User: A tyrosine on a strand of my target, a putative endonuclease from Alphaproteobacteria, lies against a helix of a 63-residue minibinder.

The target sequence is: MAFYVYILASKRNGTLYIGSTDDLSRRVWQHKTKELRGFTSKYDVKLLVWYDVFDTREAAFVRERQMKEWQRRWKLELIEKNNPDWEDLYETLNR

The starting binder is: MSKIEILKIIRAILREELAEVLARLDYDGGTMSKEEYARLERMDFDLNTTIDEIEIRIEELEQ

Predicted complex (target, then binder):
């Protein structure tokens, strides 16, 4: 069973959200639709710009907490290392 | 107190709130109501994005 940590962005160099899940495709789809929006919704934060795979929930949780404490520039460097064009990786999850 | 220092204090408070929300989702998520679970997920999203916007503002002020 695989677990994921991921970064969503509103646009290149935009607002970031870090999350974790055991079903990345479903979770990102939820962010792209109205079903996760709250009363202060940032409905623009829905491009999947980075993710990584973990063998256990605890490993993903530890990593998620670390990343949520990082300075923003470290998150930007992580994204740009493998996704310099800030492409939406959601479509690649199907293949 | 400078605007940057104020923002860093707010960020620290929000990070503590976020950690509590995440812990509740991990440990209590299977036993809480669907409505409470959804509310905590909205809080996770709102706290995360607000913290990031504070980081953007801090970086602008430090230029």
């Amino acid at each position: 069973m695989a677990f994921y940590v991921y970064i969503l962005a509103s646009k290149r160099n935009g607002t970031l959200y870090i999350g974790s899940t055991d079903d990345l495709s479903r979770r990102v789809w939820q962010h792209k639709t109205k079903e996760l929006r709250g009363f202060t919704s940032k409905y623009d934060v829905k491009l999947l710009v980075w993710y990584d795979v973990f063998d256990t929930r605890e490993a993903a949780f530890v990593r998620e907490r670390q990343m949520k404490e990082w300075q923003r520039r470290w998150k930007l460097e992580l994204i740009e290392k493998n996704n310099p064009d800030w492409e939406d990786l959601y479509e690649t999850l199907n293949r | 107190m400078s605007k940057i220092e104020i923002l860093k204090i707010i960020r620290a408070i929000l990070r503590e709130e976020l950690a509590e929300v995440l812990a509740r989702l991990d440990y209590d998520g299977g036993t809480m109501s669907k409505e409470e679970y959804a509310r905590l997920e909205r809080m996770d999203f709102d706290l995360n994005t607000t913290i990031d916007e504070i980081e953007i503002r801090i970086e602008e002020l430090e230029q």

What surrounds that tyrosine?

Reply: The target's Y17 meets D44, F45 and N48 on the binder's second helix, which also reaches the target's basic R27, K68, R72 and K75. All effects on binding here are estimated from modeled structures and have not been tested experimentally. Each trial compares one binder substitution with the parent, the best design so far.

User: If we make E to Y at position 59, do we lose affinity?

Reply: Yes, predicted affinity falls. E59, on the binder's second helix, rests against the target's R72. The variant cannot be placed reliably, so its contacts are unknown, but removing a negative charge beside arginine may be the cost.

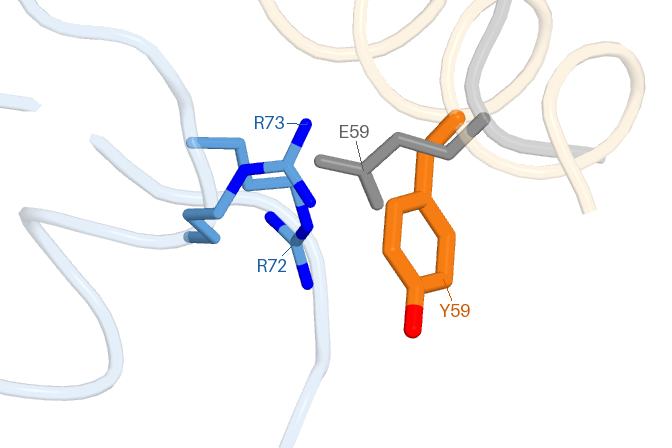
E to Y at position 59, with the old side chain gray, the new one orange, and target residues R72 and R73 blue. Throughout, dashed lines are the polar contacts of just the one model drawn; a bond that most other predictions lack is treated as absent in the text.

User: Is D to M at position 52 deleterious to binding of the target?

Reply: Yes, it is predicted to be highly deleterious. The binder's D52 hydrogen-bonds to the backbone of target L16 and forms salt bridges with target R72 and K75. The variant's pose is uncertain, but uncharged methionine cannot reproduce that polar network.

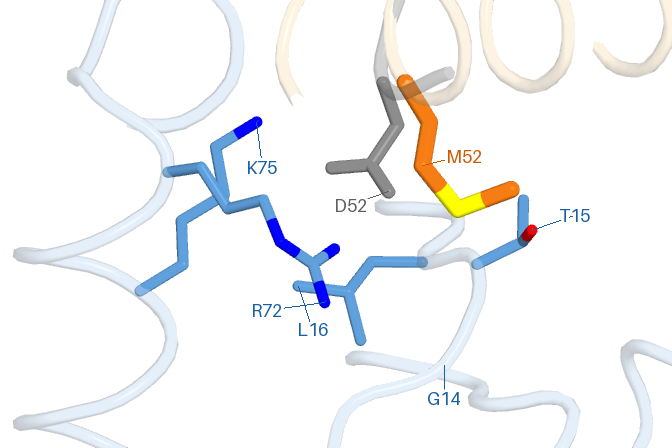
D to M at position 52, overlaid on the parent's pose, with target L16, R72 and K75.

User: True or false: F to I at position 45 would cost the binder some of its binding to the target.

Reply: True, much of the predicted binding is lost. The binder's F45 nestles against target Y17, H31 and V45. No dependable pose emerges with isoleucine, whose shorter, branched side chain may fail to cover the same surface.

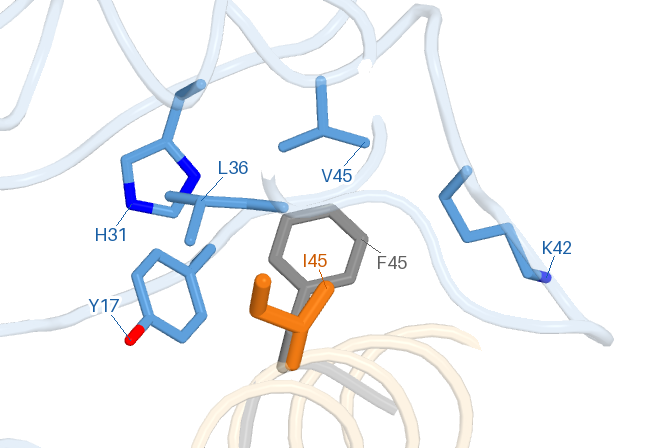
F to I at position 45, overlaid on the parent's pose, with target Y17, H31 and V45.

User: True or false: T to Q at position 49 makes the binder a weaker binder of the target.

Reply: True, it is predicted to become far weaker. T49, on the binder's second helix, touches target T15. Glutamine may be too long for this spot, though the variant's placement is too doubtful to show that.

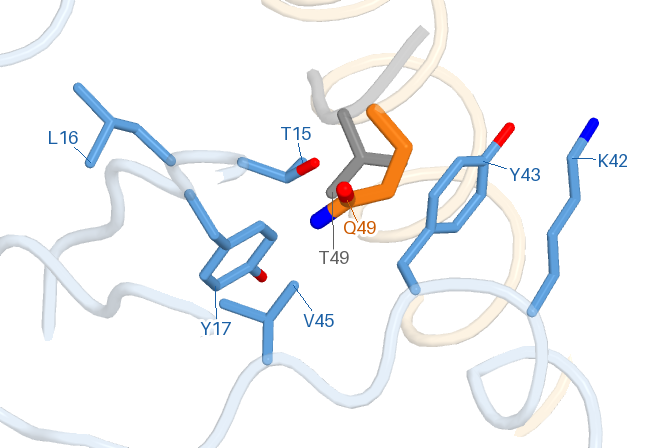
T to Q at position 49, with target T15, Y17 and Y43.

User: Does E to M at position 41 reduce the binder's affinity for the target?

Reply: Yes, computed affinity seems to decrease sharply. The binder's E41 forms a salt bridge with target R27. Methionine has no charge to pair with arginine, a plausible cause even without a trustworthy model of the new complex.

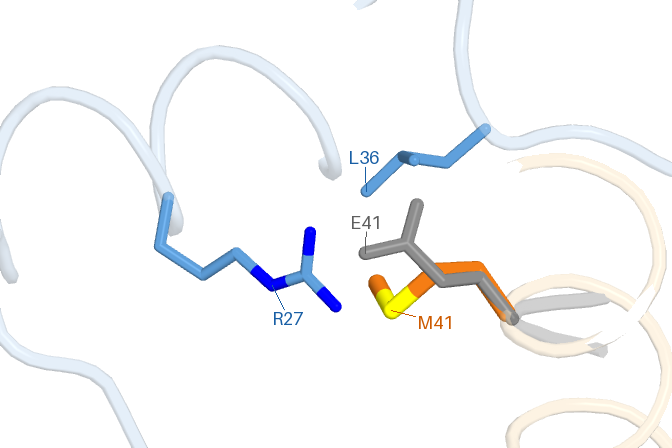
E to M at position 41, overlaid on the parent's pose, with target R27 and L36.

User: If we change I to L at position 56, do we lose affinity?

Reply: Yes, modeled affinity falls. The binder's I56 leans on target R72, while leucine's contacts remain unresolved. The two side chains are equal in size and both hydrophobic, so the position of the branch may matter.

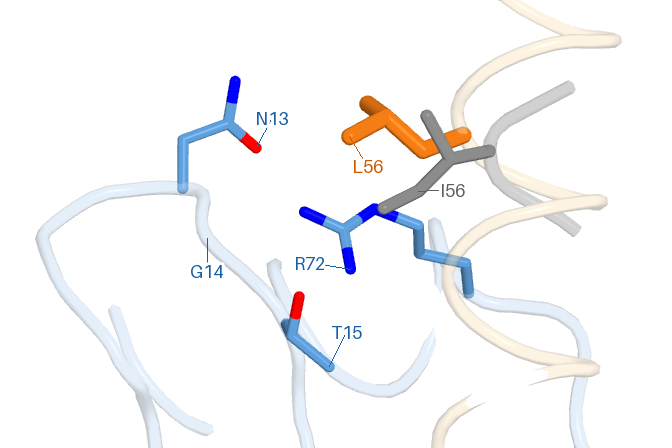
I to L at position 56, with target G14, T15 and R72.

User: Is R to Y at position 15 deleterious to binding?

Reply: Yes, it is expected to be deleterious, so the starting design remains the parent. R15, on the binder's first helix, lies against target E69. The tyrosine variant has no clear binding position, but a positive side chain plausibly suits that acidic neighbor better.

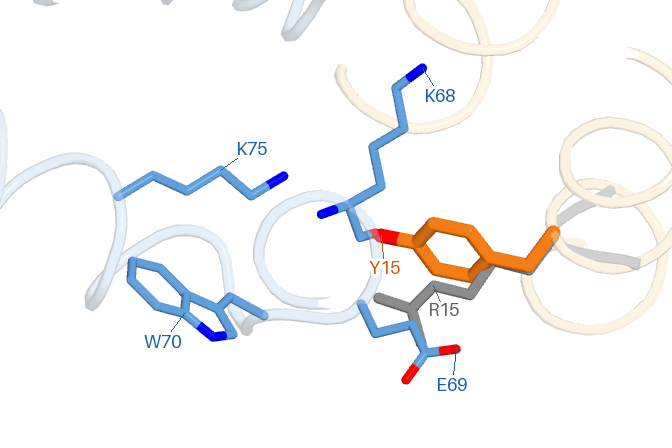
R to Y at position 15, overlaid on the parent's pose, with target K68, E69 and W70.

User: True or false: E to R at position 53 would cost the binder some of its binding.

Reply: False; it gains a great deal of predicted binding. E53, on the binder's second helix, touches and hydrogen-bonds to target T15. Arginine keeps both interactions and adds the same pair with target Y43, so its reach and hydrogen-bond donors probably help. Elsewhere, binder T49 meets target T40, while binder L18 leaves target K68. This variant becomes the parent.

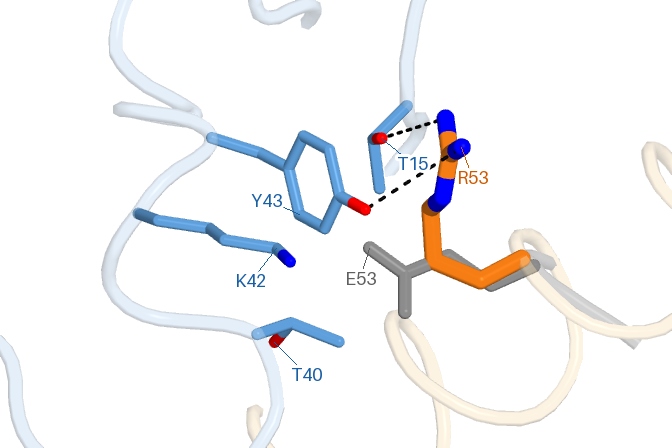
E to R at position 53, with target T15, T40 and Y43.

User: True or false: D to F at position 26 makes it a weaker binder.

Reply: False, it is predicted to become stronger. D26, on the binder's first helix, touches target F61 and forms a salt bridge with target R65. Phenylalanine gives up that bridge but lies against the target's R57, E58 and F61, and its backbone hydrogen-bonds to R57. The broader packing may outweigh the lost charge pair. The model also gains contact between binder L18 and target K68, and a salt bridge between binder D52 and target K75. F26 is carried forward with R53.

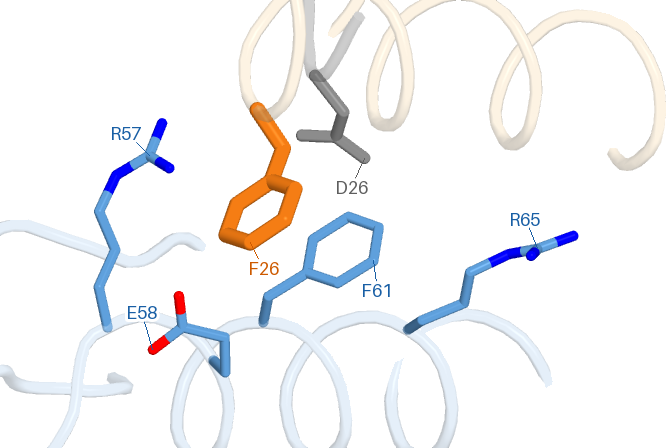
D to F at position 26, with target R57, E58, F61 and R65.

User: Does F to M at position 45 reduce affinity for the target?

Reply: Yes, predicted affinity seems to decrease greatly. In this parent, F45 touches target Y17, H31, L36 and V45. Methionine keeps the first three and trades V45 for target T40, while binder D44 and N48 lose packing against target Y17 and K68, respectively. A flexible hydrophobic chain seems a poor replacement for a flat, rigid ring.

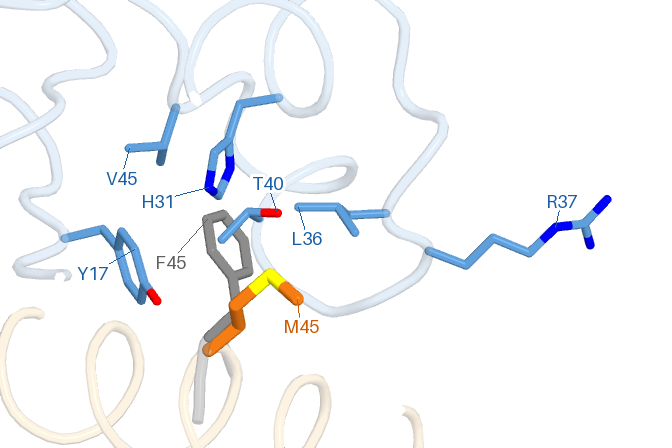
F to M at position 45, with target Y17, H31, L36, T40 and V45.

User: If we make F to T at position 45, do we lose affinity?

Reply: Yes, computed affinity falls steeply. Small, polar threonine retains target Y17 but no longer reaches H31, L36 or V45. Together with isoleucine and methionine, it suggests that this patch needs the size and shape of an aromatic ring.

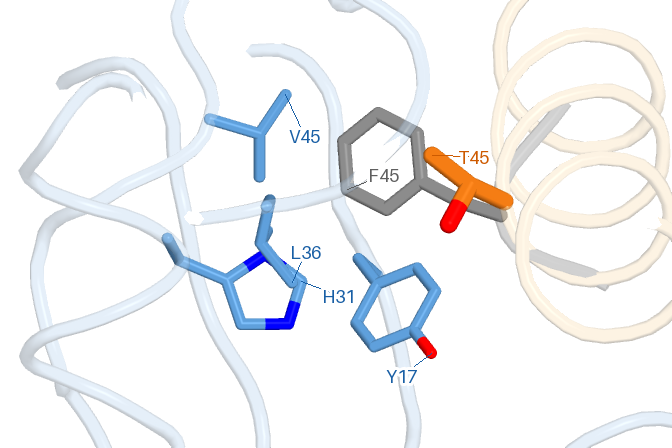
F to T at position 45, with target Y17, H31, L36 and V45.

User: Is L to Y at position 18 deleterious to binding of the target?

Reply: Yes, it is deleterious in the prediction. L18, on the binder's first helix, sits against target K68. Tyrosine keeps that contact and adds a hydrogen bond, but binder N48 loses its packing with that lysine, and binder D52 its salt bridge with target K75. The bulkier ring may disturb more than its new bond repays.

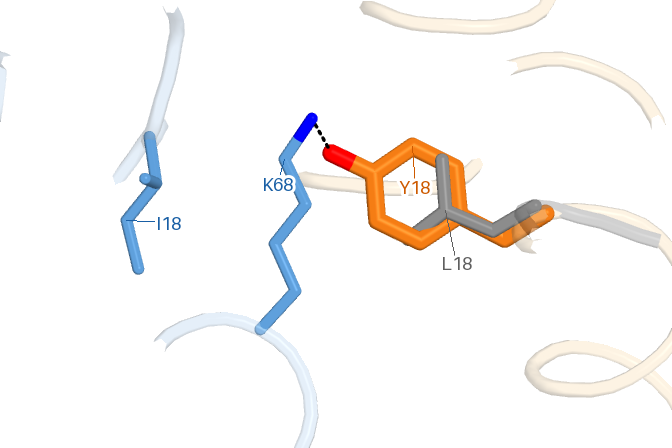
L to Y at position 18, with target I18 and K68.

User: True or false: D to E at position 46 would cost the binder some binding.

Reply: False; predicted binding is retained at about the same level. D46, on the binder's second helix, only grazes target R37, and glutamate just brushes target R37 and G38. Keeping the charge at so peripheral a spot probably changes little. The parent keeps D46.

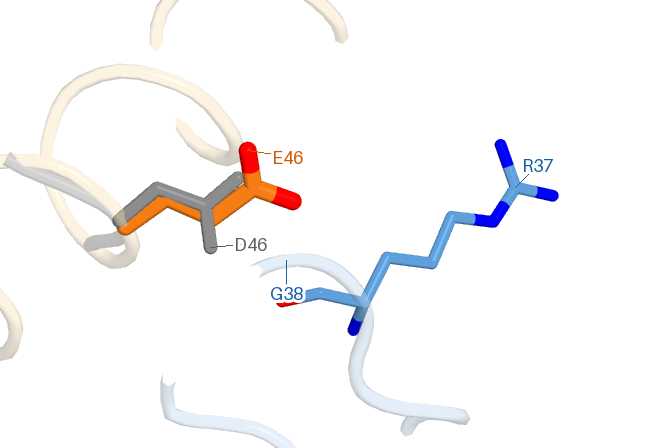
D to E at position 46, with target R37 and G38.

User: True or false: N to D at position 48 makes it a weaker binder of the target.

Reply: False, it is expected to become stronger. The binder's N48 contacts target Y17 and K68 and hydrogen-bonds to the backbone of target I18. Aspartate, nearly identical in shape, preserves all of this and adds a salt bridge with K68, the likely source of the gain. D48 joins the parent.

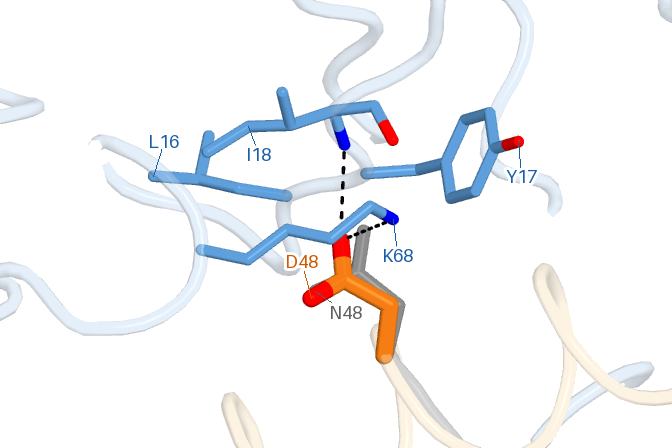
N to D at position 48, with target Y17, I18 and K68.

User: Does F to P at position 26 reduce the binder's affinity?

Reply: Yes, modeled affinity seems to decrease. Proline loses phenylalanine's contacts with target R57 and E58, including the backbone hydrogen bond, and hardly reaches target F61. Binder Y27 picks up target E58 and F61, apparently without making up the difference. Proline may also strain the helix. F26 stays.

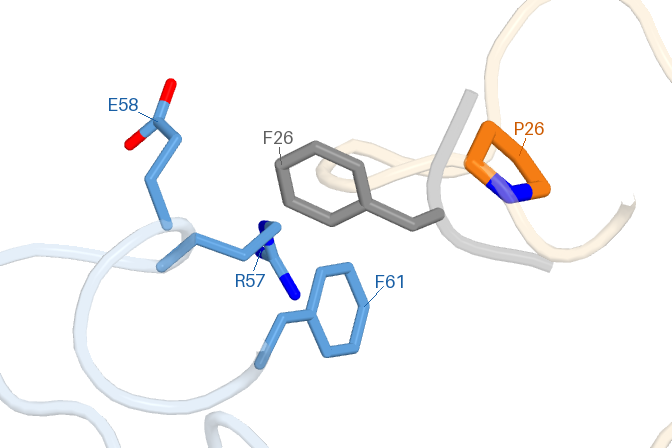
F to P at position 26, with target R57, E58 and F61.

User: If we make D to L at position 48, do we lose affinity?

Reply: Yes, predicted affinity falls. Leucine fits against target Y17, I18 and K68, but lacks aspartate's hydrogen bond to the I18 backbone and its salt bridge with K68. Hydrophobic contact alone seems not to replace those polar links, so D48 stays.

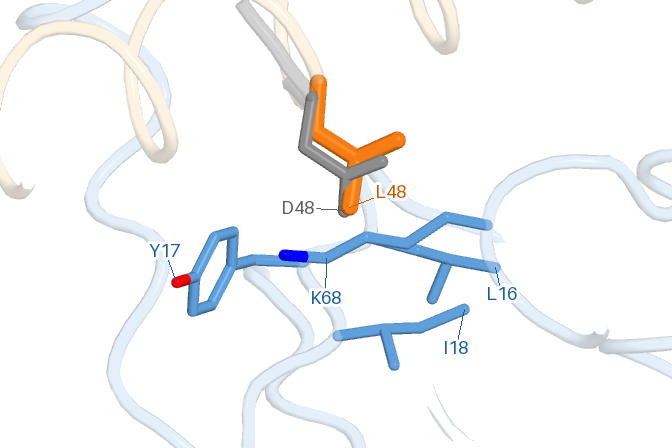
D to L at position 48, with target Y17, I18 and K68.

User: Which design ranks highest overall?

Reply: The one combining E to R at position 53, D to F at position 26 and N to D at position 48. It is predicted to bind far better than the start, with a confidently modeled interface.

Its sequence is: MSKIEILKIIRAILREELAEVLARLFYDGGTMSKEEYARLERMDFDLDTTIDRIEIRIEELEQ

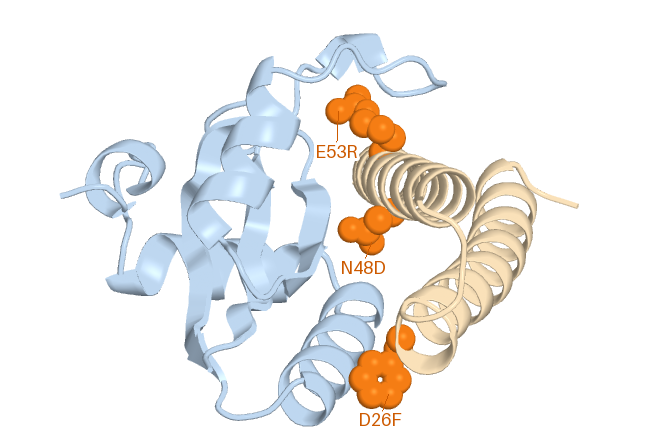
The whole final complex, with the target pale blue, the binder pale orange, and side chains that differ from the start as orange spheres.

User: What does this target want from a binder?

Reply: On the binder's second helix, the predictions favor an aromatic F45 against target Y17, H31, L36 and V45, flanked by acids that meet the target's bases: E41 with R27, D48 with K68, and D52 with R72 and K75. Both aspartates also hydrogen-bond to the target's strand backbone. Also favored on that helix are a compact T49, a long hydrogen-bond donor at 53 reaching target T15 and Y43, and I56 and E59 toward target R72. On the first helix, they favor a positive R15, an aliphatic L18 and an aromatic F26 beside target F61.

They disfavor replacing those acids with uncharged side chains, removing the ring at 45, enlarging 18 or 49, and putting proline at 26.